# An antibody Fv against a bacterial acyl carrier protein

The target is an acyl carrier protein from Pseudomonadota, a small protein that shuttles intermediates during fatty acid synthesis. The site is a largely helical surface where acidic side chains lie among hydrophobic ones.

Target sequence: MSSMEQQVIKMVAEQLSINESRVTPDAAFIEDLGADSLDKVELVMNLEQAFGIKVKDEDGEKVSTIQDVYDLIRSHMPPLAA

Starting Fv: VH: QVQLVQSGAEVKKPGSSVKVSCKASGGTIRRGAISWVRQAPGQGLEWMGWIDPSDGETNYAQKFQGRVIITADESSNTAYMELNSLKSEDTAVYYCAKLFLGKRLPGYPRRAGPLRIWGQGTMVTVSS VL: DIVLTQTPLSLPVSLGDQASISCRSSQSPVDSEGNTYLHWYLQKPGQSPKLLIYKVSNRYSGVPDRFSGSGSGTDFTLKISRVEAEDLGVYFCSQISLSLIITFGAGTKLELK

Predicted structure:
Amino acid sequence: MSSMEQQVIKMVAEQLSINESRVTPDAAFIEDLGADSLDKVELVMNLEQAFGIKVKDEDGEKVSTIQDVYDLIRSHMPPLAA
Amino acid sequence: QVQLVQSGAEVKKPGSSVKVSCKASGGTIRRGAISWVRQAPGQGLEWMGWIDPSDGETNYAQKFQGRVIITADESSNTAYMELNSLKSEDTAVYYCAKLFLGKRLPGYPRRAGPLRIWGQGTMVTVSS
Amino acid sequence: DIVLTQTPLSLPVSLGDQASISCRSSQSPVDSEGNTYLHWYLQKPGQSPKLLIYKVSNRYSGVPDRFSGSGSGTDFTLKISRVEAEDLGVYFCSQISLSLIITFGAGTKLELK
């Protein structure tokens, strides 16, 4: 598990006030973790700050699972940072 | 989900002060900011200021600068708004509301979200 | 401070009508990254305001798709495609400036004819 993935797990668990063990790659924010649509927007904003990336609103709206978050961050970062 | 519960209605005399509380449940006040907004009877919404509870930073509307003090207590998960030197024009419902507030980053505009979660409101009546 | 001017201030409708509410800002509420911090709230009688639309056009959770927001620059619009009784109340536009000062429009009261 990459350091990026470990950091995401911590951030999601903290924001949603849930145990880190529930933050699995296939977990859906709304259906599985109890987030609402604004929780996703705020998470993306926190991720932009933490990773120094800028995410278009439409790309953030497409995020459904934790794996989608990993993929989103990876696509916006230089390969050496991955 | 986070809920904001405010203290009860108050009747005050001109010249006095009021302190309204706003307690969060189902989440921490530490993340984001707590804003205070008032509404005089039959009138619109008026922003008073916000606090970032994580570091105590405040931002006040110019109209209220010098009369309003907004504070937060993380241990009780509660924000407070104190309005001094009350006048009859201060008769209003006072709301707290929670919003996302990003950290300051050099070279980037600071981001803020909408007033997402609102308290139930606290009626403050100022009369002789 | 950015002044928000809403029109109309009162909007009488019949149920089923389309409704349109305008919000004009004295300065663009767009940051250097293109984010537009213009939001809409609905206050039903006897209730706290509730978030309806954020960042011009995004519906908050639980908001029916008959509500839509649009606009750019300084001109913004909230539309209701078919008004229902539960939509009656006062609509406020709001913005957060680059200095993080929040302002509201005066409100538009949506009411039955």

All structures and binding effects described here come from computation rather than experiment. Numbering is sequential along each chain; binder residues are marked VH or VL, and unmarked residues belong to the target. Each mutant is built on and compared with the parent, the best design so far.

## CDR-H3 and CDR-L2 at the acidic helix

With VH P114→Y and VH R116→Y applied, predicted binding is reduced. In the parent, both residues rest against target L38, and the arginine forms salt bridges with D36, D39 and E42. The mutant cannot be docked reliably, so lost charge and added bulk remain only possible explanations.

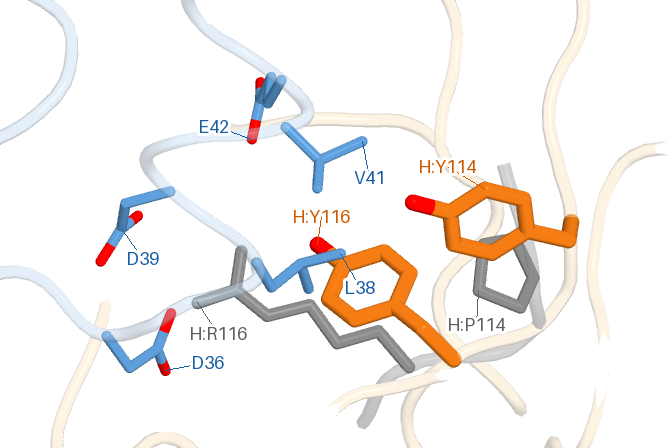
VH P114→Y and VH R116→Y near target D36, L38, D39 and E42, with old side chains gray, new ones orange and target residues blue. Each close-up shows one of several predicted models, with close polar atoms joined by dashes; the description keeps to bonds found in a majority of the models.

With VH F100→D and VL Y60→K, the binder is expected to grip the target worse. The phenylalanine lies against E42, M45 and N46, while the tyrosine hydrogen-bonds to D36 and touches L38. The new binding mode is uncertain, but an aspartate near E42 would plausibly be repelled.

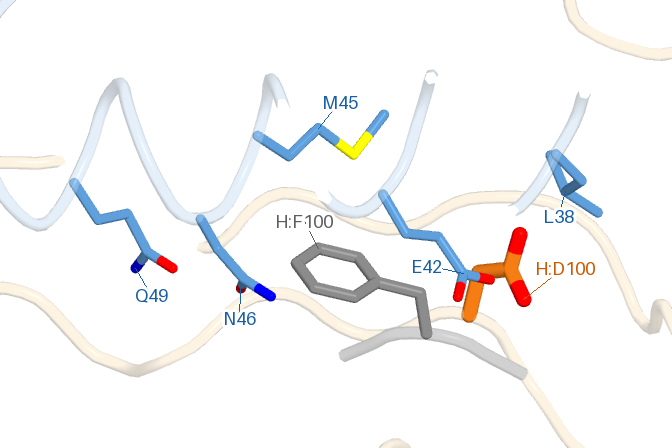
VH F100→D, overlaid on the earlier design's pose, near target E42, M45 and N46.

For VH R111→E, modelled binding suffers. The arginine pairs with E48, and reversing its charge presumably turns attraction into repulsion, although no dependable pose confirms this.

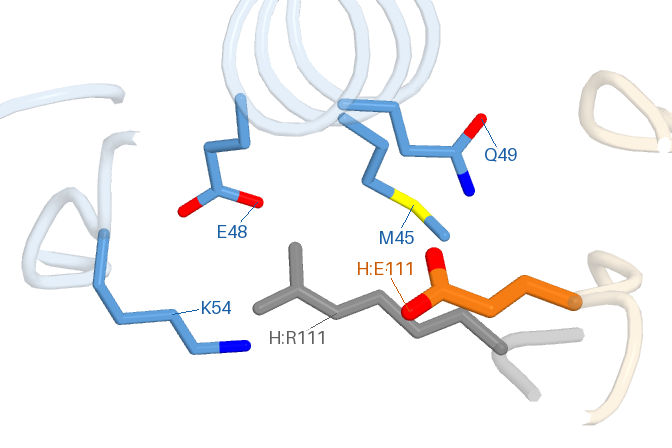
VH R111→E near target M45, E48, Q49 and K54.

Carrying VH F100→I and VH R116→H, the Fv is predicted to bind more strongly and becomes the parent. Isoleucine keeps E42 and M45, trading N46 for hydrophobic L38. Histidine stays against L38 but gives up the arginine's salt bridges, which therefore seem dispensable here. VH R111 also gains a hydrogen bond to the V55 backbone. Neither mutation can be credited alone.

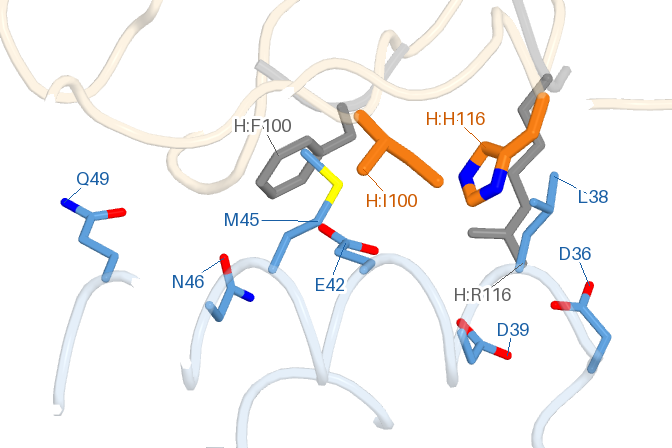
VH F100→I and VH R116→H near target D36, L38, E42 and M45.

The mutant with VH A112→W and VL Y54→W binds better in the prediction, and both mutations are kept. VH W112 only grazes M45, as alanine does. At framework position VL 54, the larger ring extends the contact from L38 to V41, plausibly burying more hydrophobic surface, though its contribution is not isolated.

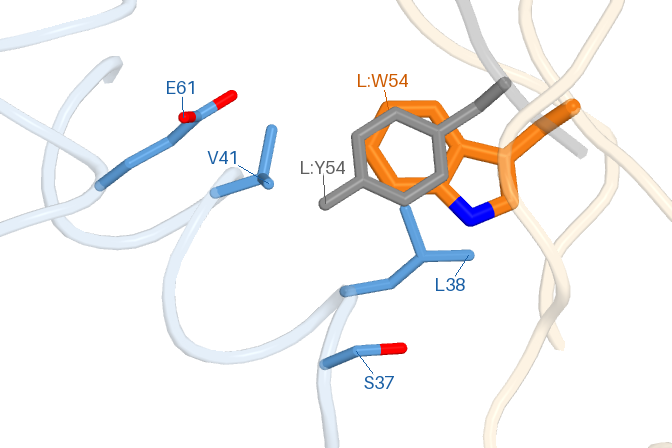
VL Y54→W near target S37, L38 and V41.

## The heavy-chain loops across the site

With VH T28→Q and VH I100→Q, the model holds the target less firmly. VH Q28 turns a faint contact with E14 into a hydrogen bond. VH Q100 stays on M45 but swaps packing against L38 for a bond to its backbone, and the salt bridge from VL K55 to D57 disappears. The new hydrogen bonds apparently do not repay these losses.

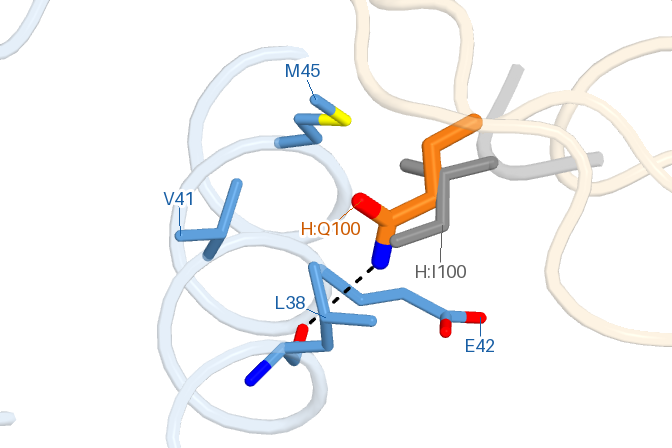
VH I100→Q near target L38, V41, E42 and M45.

With VH G27→S and VH R111→Y applied, predicted binding is greatly reduced. Serine loses the glycine's backbone hydrogen bond to S17. By now the arginine bridges E48 and D57, bonds to the V55 backbone and lies along M45; tyrosine replaces this network with packing on V41 and M45.

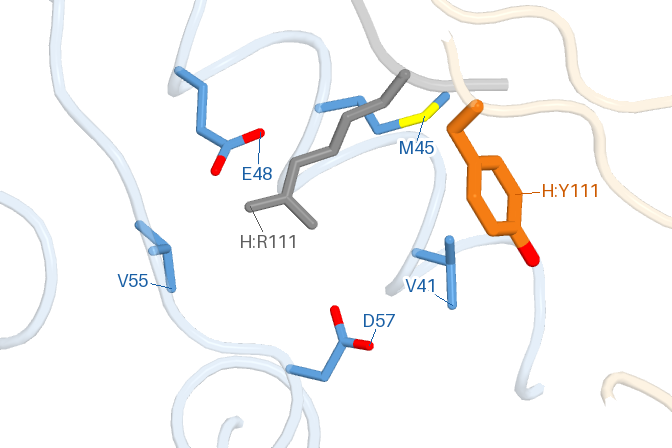
VH R111→Y near target V41, M45, E48, V55 and D57.

With VH Y108→N, the binder is expected to grip about as well, and the parent is retained. Tyrosine touches G52 whereas asparagine finds no lasting partner, suggesting that this contact contributes little.

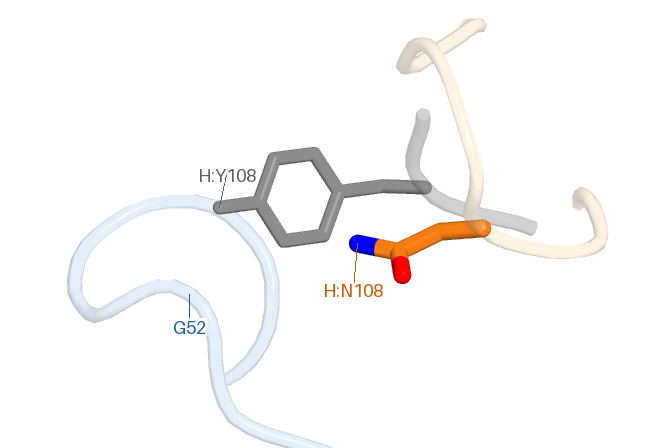
VH Y108→N near target G52.

For VH R111→W, modelled binding suffers badly. Like tyrosine, tryptophan lies on V41 and M45 and forfeits the links to E48, V55 and D57. Together with the glutamate result, this lone mutation suggests that the position needs a positive, hydrogen-bonding side chain.

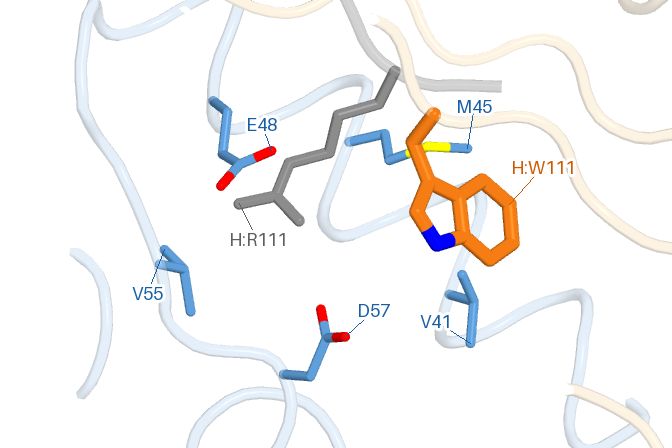
VH R111→W near target V41, M45, E48, V55 and D57.

Carrying VH G27→W, the Fv is probably a stronger binder, and it becomes the parent. The backbone bond to S17 gives way to a hydrogen bond between tryptophan and E42. CDR-H1 appears to resettle, as VH T28 now bonds to the E14 backbone and the VH R31 backbone to N46. The gain may therefore belong to the whole loop.

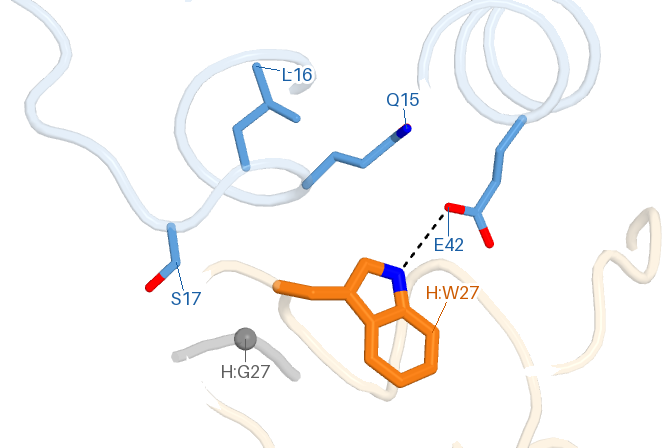
VH G27→W near target Q15, L16, S17 and E42.

## Around target E14, L38 and E42

The mutant with VH L99→F and VL Y60→V is predicted to bind far worse. Phenylalanine loses the leucine's marginal contact with E42. Valine cannot supply the tyrosine's hydrogen bond to D36 and only brushes D36 and L38. The bonds from VH W27 to E42 and VH T28 to E14 also vanish, implying a wider disturbance.

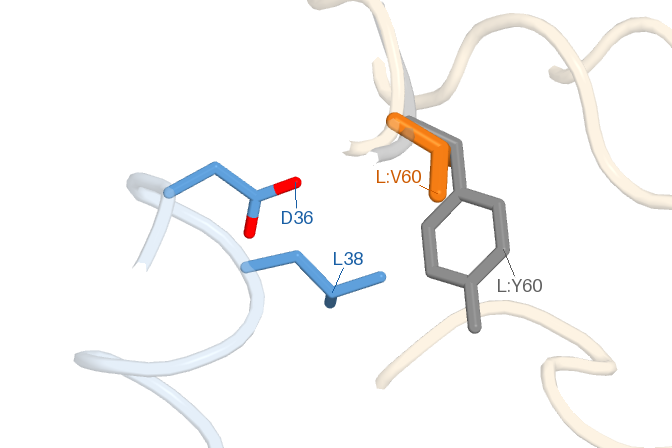
VL Y60→V near target D36 and L38, with the old binder overlaid on the new pose.

With VH T28→S and VH I100→T, the model holds the target much less firmly. Serine no longer engages E14. VH T100 keeps the isoleucine's contacts with E42 and M45 and adds a hydrogen bond to E42, but VH W27 loses its own, and VH R31 loses bonds to E14 and N46. A loosened CDR-H1 may outweigh the new bond.

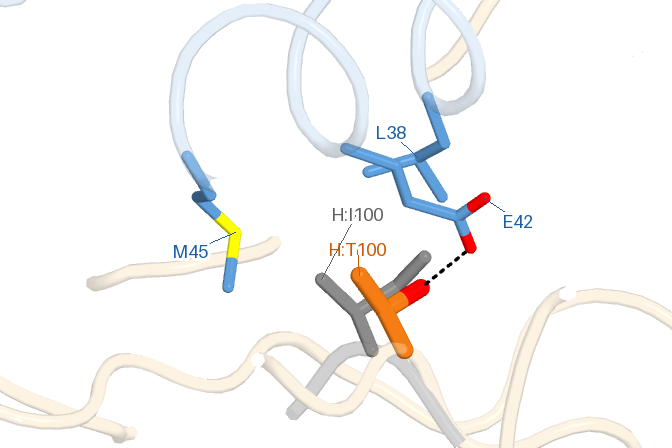
VH I100→T near target L38, E42 and M45.

With VH G32→A and VL Y60→S applied, predicted binding is sharply reduced. Alanine, like glycine, hardly reaches E42. Serine has a hydroxyl but seems too short to replace tyrosine, losing D36 and only skimming S37 and L38. CDR-H1 again sheds its bonds to E42, N46 and the E14 backbone, and either mutation could be responsible.

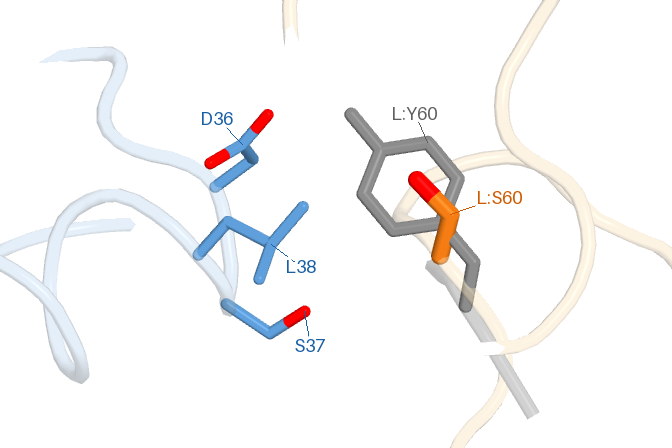
VL Y60→S near target D36, S37 and L38.

With VH P114→S, the binder is expected to grip far worse. Proline sits against L38, while serine makes no stable contact, and VH W27 and VH T28 lose their holds on E42 and E14. Removing a nonpolar contact and loosening the CDR-H3 backbone could both contribute.

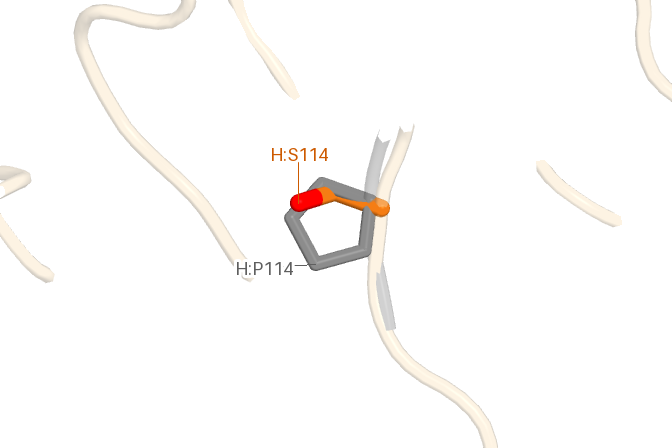
VH P114→S, with the old binder overlaid on the new pose and no target residue close enough to be drawn.

For VH R31→Y with VH P114→V, modelled binding improves, and both are carried forward. Tyrosine replaces the salt bridge to E14 with a hydrogen bond, keeps the backbone bond to N46 and spreads across E14, Q15 and N46. Valine scarcely meets L38, so proline itself appears unnecessary in this context. VH I100 regains L38 and VH W112 reaches V41, while VH R111 loses its salt bridge to E48. Broader packing plausibly explains the gain, but the mutations are not separated.

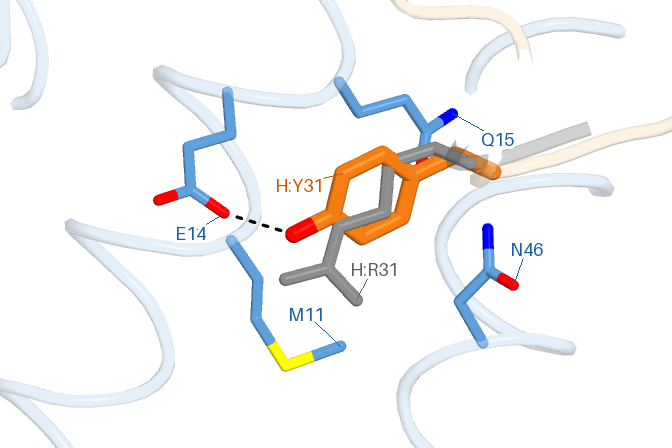
VH R31→Y near target M11, E14, Q15 and N46.

Carrying VH G32→E and VL Y37→N, the Fv is probably a much weaker binder. Neither residue at VL 37 engages the target consistently. The glutamate, however, puts a negative charge beside E42, which glycine barely approaches. Repulsion is a likely cause, consistent with VH W27 releasing E42 and VH T28 releasing E14 and Q15.

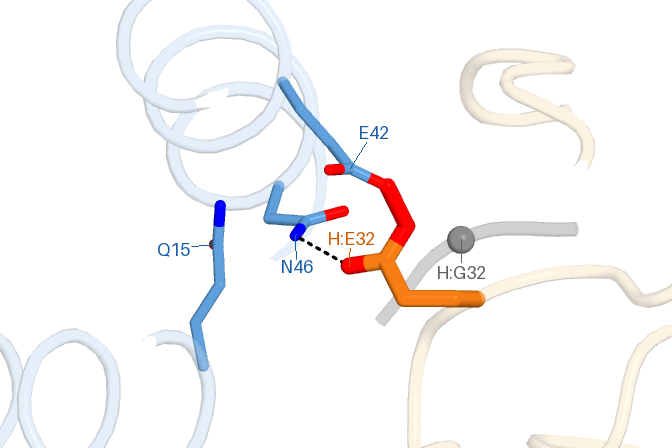
VH G32→E near target Q15, E42 and N46.

## The interface as a whole

The best design combines VH G27→W, R31→Y, F100→I, A112→W, P114→V and R116→H with VL Y54→W. It is predicted to bind far better than the starting Fv, with a confidently modelled interface.

Final Fv: VH: QVQLVQSGAEVKKPGSSVKVSCKASGWTIRYGAISWVRQAPGQGLEWMGWIDPSDGETNYAQKFQGRVIITADESSNTAYMELNSLKSEDTAVYYCAKLILGKRLPGYPRRWGVLHIWGQGTMVTVSS VL: DIVLTQTPLSLPVSLGDQASISCRSSQSPVDSEGNTYLHWYLQKPGQSPKLLIWKVSNRYSGVPDRFSGSGSGTDFTLKISRVEAEDLGVYFCSQISLSLIITFGAGTKLELK

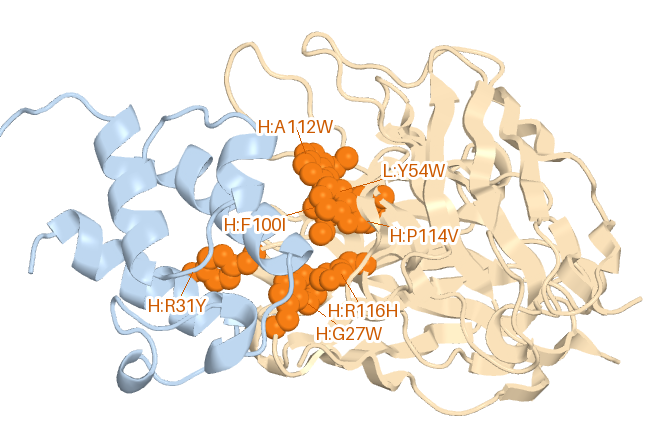
The final complex, with the target pale blue, the binder pale orange and side chains that differ from the start as orange spheres.

The predictions favor nonpolar cover over target L38, V41 and M45, supplied by VH I100, VH W112 and VL W54, with VH H116 and VL Y60 both touching L38 and hydrogen-bonding to D36. In CDR-H1 they favor aromatic hydrogen-bond donors, VH W27 at E42 and VH Y31 at E14, with VH T28 bonding along E14, Q15 and S17. Salt bridges complete the interface, from VH R30 to E14, VH K98 to E42, VL K55 to D57 and VL E33 to K54, though none of these binder positions is tested by mutation. Arginine is preferred at VH 111, even though it is not among the final model's main contacts.

The predictions argue most directly against acidic or aromatic residues at VH 111 and serine at VH 114, where proline or valine serves. On the weaker evidence of paired mutations, they also favor keeping VH T28, VH G32 and VL Y60, avoiding polar side chains at VH 100, and keeping negative charge away from target E42.